A binder for this site has to deal with acidic side chains, exposed hydrocarbon and the polar backbone of a beta strand, all close together. Covering hydrocarbon usually pays, but pulling water off a charge or a backbone amide costs energy unless a new partner takes its place. The site belongs to a STAS domain-containing protein from an unclassified Amycolatopsis, and the binder is a 124-residue nanobody. Every structure and change in binding described here is computed rather than measured.

Target sequence: MPSHENASAGSSADDSLVVARRHIDGVTVLTVTGEVDLLTVADFTAALGSVPPGPLALDLTGVTFLDSSGINAILRASGKVEAAGDRLLVIADIADETDTVGRPLRLSGADELLTFAPSVTAALARLR

Starting nanobody: QVQLVESGGGLVQAGGSLTLSCVASGRTDSINAMGWFRQAPGKEREFVAAISWEGGITNYADSVKGRFTISRDDAKNTVYLQMNSLKPEETAVYYCAALAVDEYEEVIRVKTYWGQGTQVTVSS

This is the structural model for those sequences.
């Protein structure tokens, strides 16, 4: 991926959040990398809102920090997708007690409101 | 290629007020949010407040809600942090941060740029 930073000018800036969108067999796949927190949640929410109607696979395996603001954004996105008659599947390791995403989801109780898949491939098989 | 310059720090008595400013320059058309973090000696940097460009949505750390107000001046690419009822434990270096958003071929990248910081000292 190209970078807007010159090596000499941009040594003080790092990607805080990256959201990649793909469309595969009628399913939108969002792959999220980095931090979802009070600083980045507006951009995360905007990325979720840009998804066209249809089934959504939300790949959170690259997320390194997830707080309550990010969890709330995911729950709102899930509600919107399901209200439209579609499904949202979250890719995260919910079983790992130390997982950066699974742990806060479980501690908040949000895991009871979401559906999970172990991989993008598994999610696509269920959403096609 | 975003540069941030903080100003407005200084010494203030407990219970006093102070306004911090942060001016952004360079490739500012990609800035999507700006905010403030602080770092007290021996502590990790912590979030204080942020304001988004779209919608003007503000977020605050629980410890500063009701006392601090973040605002912006689009014409000057400047954000302000009004700090009221300051407490000695809020002594720290305050850092401005800017989130720049770039979208290329279905990839959205959010980069964070940092200022060099401005010292705020709250005396008893």
């Amino acid at each position: 991926m190209p970078s807007h930073e010159n090596a000499s000018a941009g040594s003080s800036a790092d990607d805080s959040l990256v959201v990649a969108r793909r469309h595969i067999d009628g399913v939108t796949v969002l792959t999220v990398t980095g931090e979802v927190d009070l600083l980045t949640v507006a951009d995360f929410t905007a990325a979720l809102g840009s998804v066209p109607p249809g089934p959504l696979a939300l790949d959170l395996t690259g997320v390194t920090f997830l707080d309550s603001s990010g969890i709330n954004a995911i729950l709102r996105a899930s509600g919107k997708v399901e209200a439209a008659g579609d499904r949202l599947l979250v890719i995260a390791d919910i079983a790992d007690e130390t997982d950066t995403v699974g742990r806060p989801l479980r501690l908040s109780g949000a895991d009871e409101l979401l559906t999970f898949a172990p991989s993008v491939t598994a999610a696509l098989a269920r959403l096609r | 290629q975003v540069q941030l310059v903080e100003s407005g720090g200084g010494l203030v008595q407990a219970g006093g007020s102070l306004t911090l400013s942060c001016v952004a320059s360079g490739r500012t058309d990609s800035i999507n949010a700006m905010g403030w973090f602080r770092q007290a000696p021996g502590k990790e940097r912590e979030f204080v407040a942020a304001i988004s460009w779209e919608g003007g949505i503000t977020n605050y750390a629980d410890s500063v809600k009701g006392r601090f107000t973040i605002s912006r001046d689009d014409a000057k690419n400047t954000v302000y942090l009004q700090m009221n009822s300051l407490k000695p434990e809020e002594t720290a270096v305050y850092y401005c941060a800017a989130l720049a958003v770039d979208e290329y071929e279905e990839v959205i990248r959010v980069k964070t740029y940092w200022g060099q910081g401005t010292q705020v000292t709250v005396s008893s």

Residues are numbered sequentially along each chain, without an antibody numbering scheme. In the starting model, our first lead, the nanobody's CDR3 loop runs alongside a target strand, pairing backbones between target Asp14 and Arg21. Nearby, binder Phe37 and Leu99 rest against target Leu39, and binder Asn32 hydrogen bonds to Asp43 on a target helix.

## Mutant 1: position 102

Q: What verdict would you give Asp102→Tyr for binding the target?

A: Neutral; predicted binding is flat. Neither the aspartate nor the tyrosine keeps a steady contact with the target from this CDR3 position, so the new ring seems to have little to work with. The current lead stays.

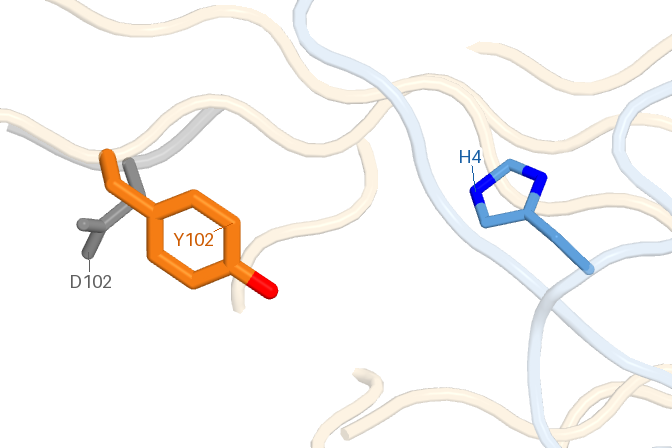
Asp102→Tyr near target His4, with the old side chain in gray, the new one in orange and the target in blue. Only one of the repeated predictions is pictured each time, with dashes for its possible hydrogen bonds; the text counts only contacts that most of the models share.

## Mutant 2: positions 101 and 110

Q: Might Val101→Leu + Val110→Leu be expected to bind more poorly?

A: Yes, poorer binding is expected, and both CDR3 swaps are dropped. Position 101 loses its faint touch on target Asp43. Leu110 keeps the valine's backbone hydrogen bonds to target Ser16 and Leu17 and still sits against Leu17 and Asp43. Elsewhere, binder Lys111 loses its salt bridge to target Asp15. Extra bulk may disturb the loop, but we can't tell which swap is responsible.

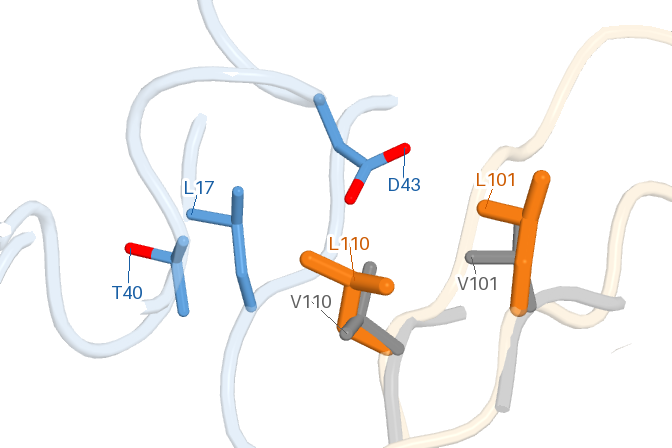
Val101→Leu + Val110→Leu with target Leu17, Thr40 and Asp43.

## Mutant 3: position 101

Q: Val101→Met: good idea or bad idea for binding?

A: Neither, really. Modelled binding holds steady. Methionine settles against target Asp43, which valine only grazes, but a nonpolar chain probably gains little from a carboxylate. Valine stays.

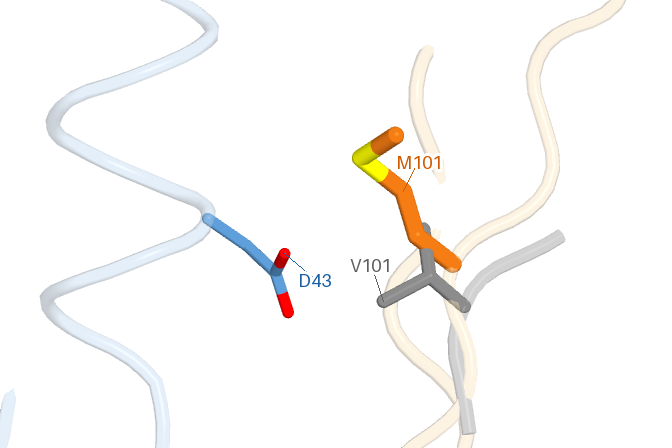
Val101→Met beside target Asp43.

## Mutant 4: positions 33 and 108

Q: What does Ala33→Arg + Ile108→Leu do to the interaction?

A: It is predicted to tighten it, and this mutant becomes the current lead. In CDR1, Ala33 has no lasting contact, whereas arginine forms a salt bridge with target Asp43 and a hydrogen bond to the backbone of target Leu39. Binder Asn32 gives up its own bond to that aspartate. In CDR3, Leu108 keeps the backbone bond to target Val19 but loses isoleucine's contact with target Ala47.

A long, positive side chain that serves both an acid and a backbone carbonyl is a plausible source of the gain. The swaps arrive together, though, so the credit belongs to the pair.

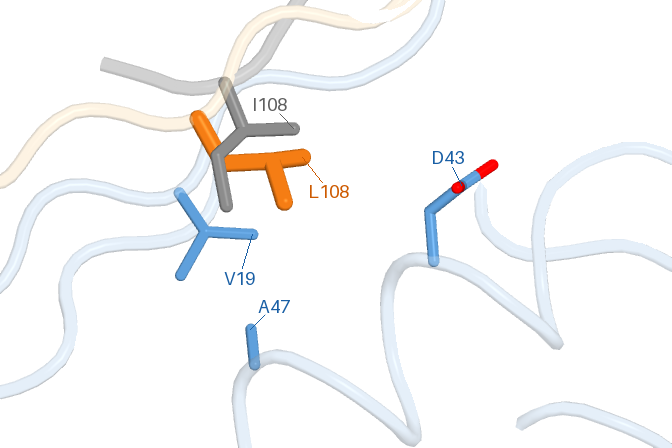
Ile108→Leu with target Val19, Asp43 and Ala47.

## Mutant 5: positions 97 and 110

Q: What's the verdict on Ala97→Gly + Val110→Pro?

A: Very unfavourable; predicted binding falls sharply. In the current lead's CDR3, Ala97 brushes target Leu39 and Val110 pairs with the target strand. The mutant cannot be placed reliably on the target, so its contacts are unknown. Proline lacks the amide hydrogen used in strand pairing, and glycine may loosen the base of the loop. Either could contribute, and neither is kept.

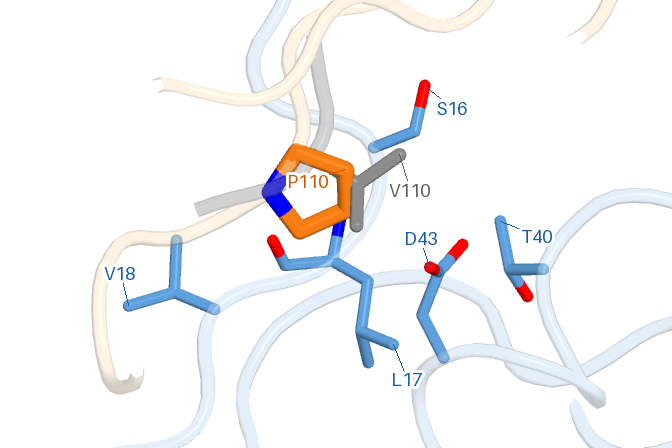
Val110→Pro, laid onto the earlier design's pose, with target Ser16, Leu17, Val18, Thr40 and Asp43.

## Mutant 6: position 32

Q: Should we expect poorer binding from Asn32→Arg?

A: No; it is predicted to bind better, and the swap joins the current lead. The contacts don't explain why: this CDR1 asparagine only skims target Asp43, and arginine finds no steady partner. Longer-range attraction to the acidic surface is one possibility.

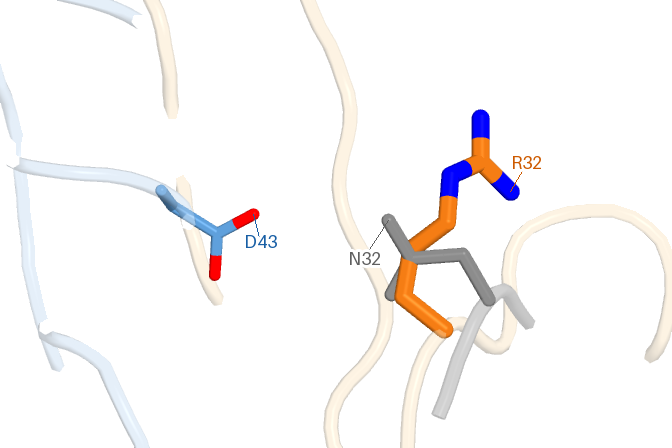
Asn32→Arg near target Asp43.

## Mutant 7: position 99

Q: Is Leu99→Tyr a good idea or a bad one for binding?

A: A good idea; computed affinity rises, and the current lead takes on Tyr99. Both side chains lie against target Leu39 from this CDR3 position. With tyrosine, the nanobody shifts on the target and its framework Tyr95 meets target Pro2. The gain may come from a broad ring covering the leucine, from the new seating, or from both.

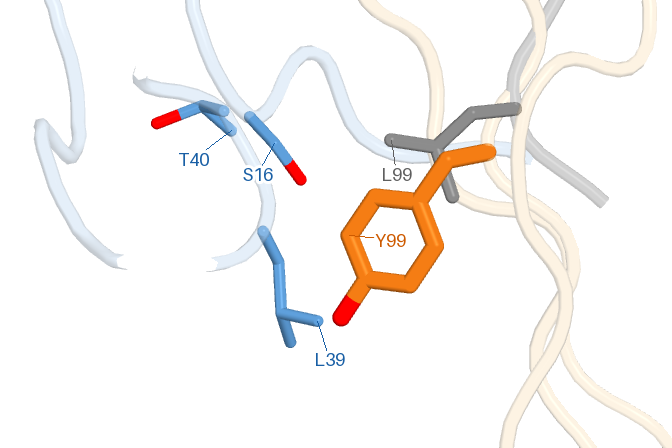
Leu99→Tyr with target Ser16, Leu39 and Thr40.

## Mutant 8: position 99 again

Q: What does Tyr99→Lys do to the interaction?

A: It loosens the modelled interaction greatly, so tyrosine stays. Lysine still reaches target Leu39 and adds a hydrogen bond to target Ser16, while binder Tyr95 parts from target Pro2. A flexible, charged chain is probably a poor substitute for a ring beside this greasy spot, even with the extra bond.

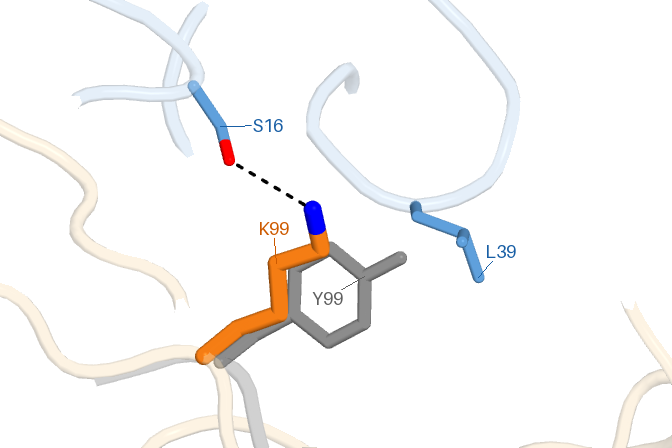
Tyr99→Lys with target Ser16 and Leu39.

## Mutant 9: position 113

Q: How would you judge Tyr113→Phe for binding?

A: Neutral; computed binding is about level. At the end of CDR3, tyrosine lightly touches target Ser11 and Ala13. Phenylalanine sits more fully against that alanine, and binder Trp114 gains a backbone bond to target Ser12. The hydroxyl looks dispensable, but the swap is not carried forward.

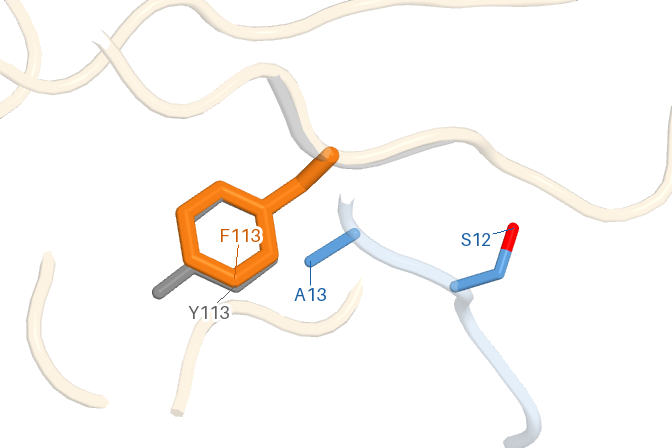
Tyr113→Phe, with the old binder laid onto the new pose, beside target Ser12 and Ala13.

## Mutant 10: position 108

Q: Might Leu108→Tyr bind the target more poorly?

A: Yes, weaker binding is expected. The backbone bond to target Val19 survives, and tyrosine now touches and hydrogen bonds to target Asp43. However, binder Val107 loses its contact with target Ala20. Fitting a large ring into the paired strand may cost more than the new bond returns. Leucine stays.

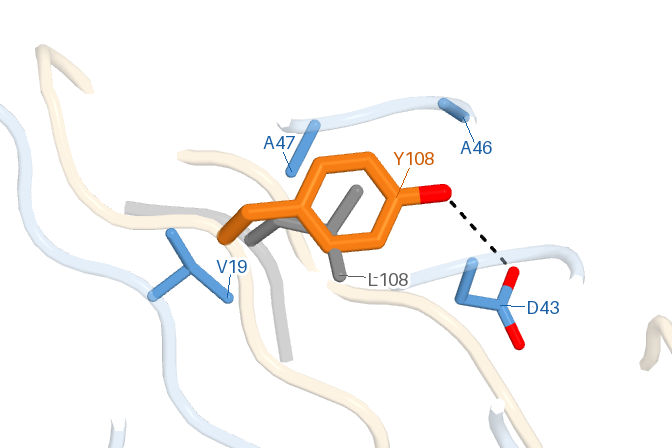
Leu108→Tyr with target Val19, Asp43, Ala46 and Ala47.

## Mutant 11: positions 110 and 113

Q: Val110→Pro + Tyr113→Phe: good idea or bad idea?

A: Bad idea; predicted binding drops steeply, and the pair is discarded. No dependable bound arrangement emerges. Because Tyr113→Phe alone is neutral in this same lead, proline is the likely cause. Binder Val110 makes backbone bonds with target Ser16 and Leu17, a pairing that proline's ring cannot fully reproduce.

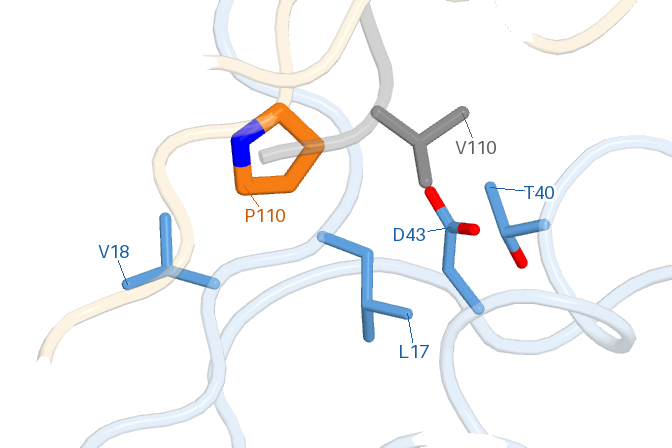
Val110→Pro with target Leu17, Val18, Thr40 and Asp43.

## Mutant 12: positions 33 and 113

Q: What happens to the interaction with Arg33→Glu + Tyr113→Ser?

A: It is predicted to loosen severely, and the current lead stands. The mutant has no convincing position on the target. Glutamate would put a negative charge where Arg33 engages target Asp43 and the Leu39 backbone, so repulsion is a reasonable suspect. Serine also removes a ring that brushes target Ser11 and Ala13, and its share of the loss is unknown.

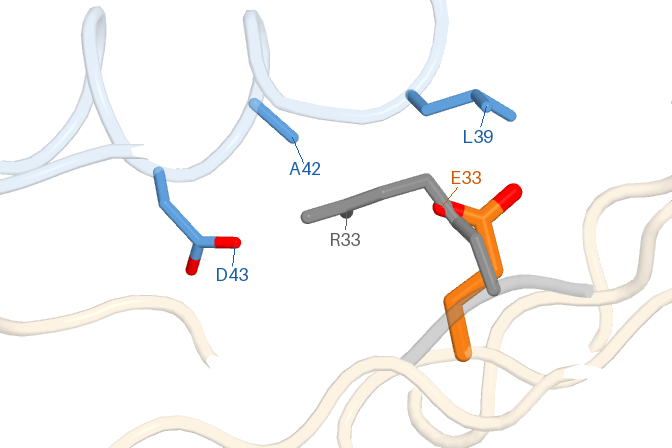
Arg33→Glu with target Leu39, Ala42 and Asp43.

## Mutant 13: position 50

Q: What verdict does Ala50→Trp get?

A: Unfavourable; modelled binding goes down. This CDR2 alanine hardly reaches target Leu39, while tryptophan presses against it, so the contacts alone don't explain the loss. With other binder side chains already around that leucine, the large indole may crowd them. Alanine stays.

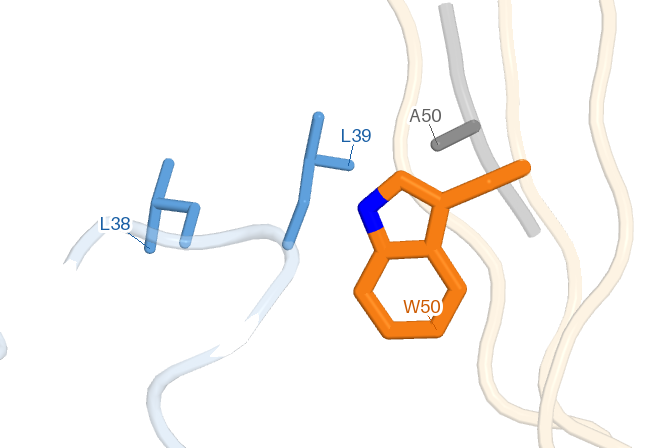
Ala50→Trp with target Leu38 and Leu39.

## Mutant 14: position 110

Q: Would you expect Val110→Met to bind more poorly?

A: Yes, far poorer binding is predicted, so valine is kept. Methionine preserves the backbone bonds and the contact with target Asp43, but leans on target Thr40 in place of Leu17. The nanobody shifts: its Arg32 forms a salt bridge with target Asp43, its Leu4 and Trp114 hydrogen bond to target Ser11, and its Tyr95 leaves target Pro2. The longer side chain seems not to fit valine's niche, and the new contacts apparently fail to compensate.

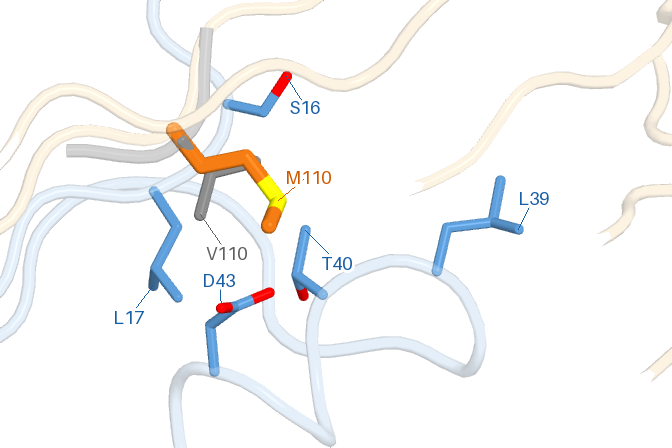
Val110→Met with target Ser16, Leu17, Leu39, Thr40 and Asp43.

## Mutant 15: back to position 101

Q: How about Val101→His, good idea or bad?

A: Bad idea; computed binding drops, and the swap is set aside. Histidine turns valine's glancing touch on target Asp43 into close contact and a hydrogen bond. Binder Trp114 gains a backbone bond to target Ser12, while binder Tyr95 loses target Pro2. Since methionine is tolerated here, size alone is an unlikely cause. The rigid, polar ring may be harder to accommodate.

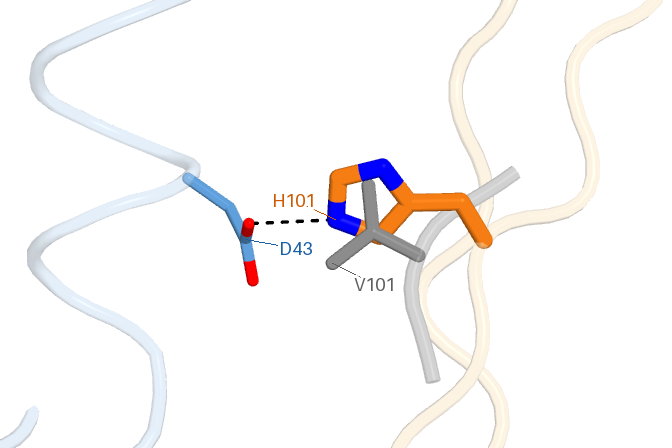
Val101→His beside target Asp43.

## Mutant 16: position 106

Q: What does Glu106→Arg do to the interaction?

A: Nothing notable; the predicted interaction holds. This CDR3 residue loses its salt bridge to target Arg21 but still lies against it and keeps their backbone bond. Binder Trp114 gains a backbone bond to target Ser12. The salt bridge may be worth little, or its loss may be offset. The current lead keeps glutamate.

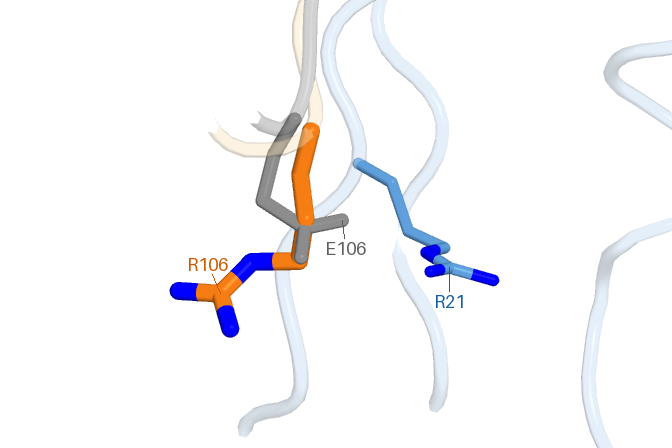
Glu106→Arg beside target Arg21.

## What this target wants

The best design overall is mutant 7, carrying Asn32→Arg + Ala33→Arg + Leu99→Tyr + Ile108→Leu. It is predicted to bind far better than the starting nanobody, and its interface is modelled with confidence.

Final sequence: QVQLVESGGGLVQAGGSLTLSCVASGRTDSIRRMGWFRQAPGKEREFVAAISWEGGITNYADSVKGRFTISRDDAKNTVYLQMNSLKPEETAVYYCAAYAVDEYEEVLRVKTYWGQGTQVTVSS

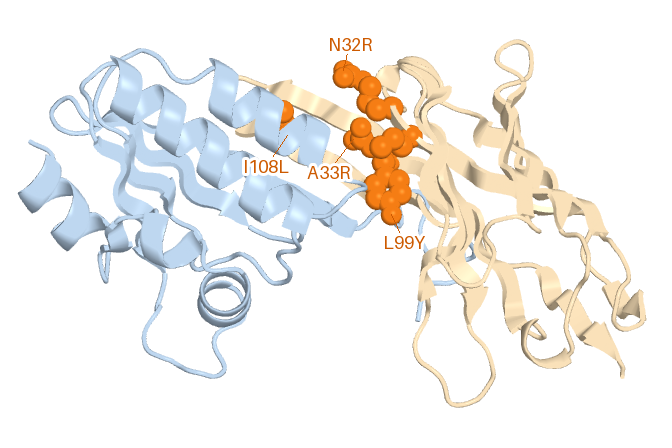
The final complex, with the target in pale blue, the binder in pale orange and the side chains that differ from the start as orange spheres.

The predictions favor a CDR3 that pairs with the target strand through the backbones of binder positions 106, 108, 110 and 112. Compact valine suits 110, where every mutant carrying leucine, methionine or proline fares worse. Leucine is preferred to tyrosine at 108, while 106 tolerates either charge.

Around target Leu39, they favor an aromatic cover from binder Phe37, Phe47 and Tyr99, with position 50 left small. Near target Asp43, they favor a positive CDR1: Arg33 makes the direct salt bridge, though it is never tested alone, and Arg32 helps without a steady contact.

They argue against proline or extra bulk at binder position 110, lysine at 99, tryptophan at 50, histidine at 101 and, probably, an acid at 33. Several mutants gain hydrogen bonds yet lose predicted affinity, so a new polar contact looks worth pursuing only if the strand pairing and the fit around it stay intact.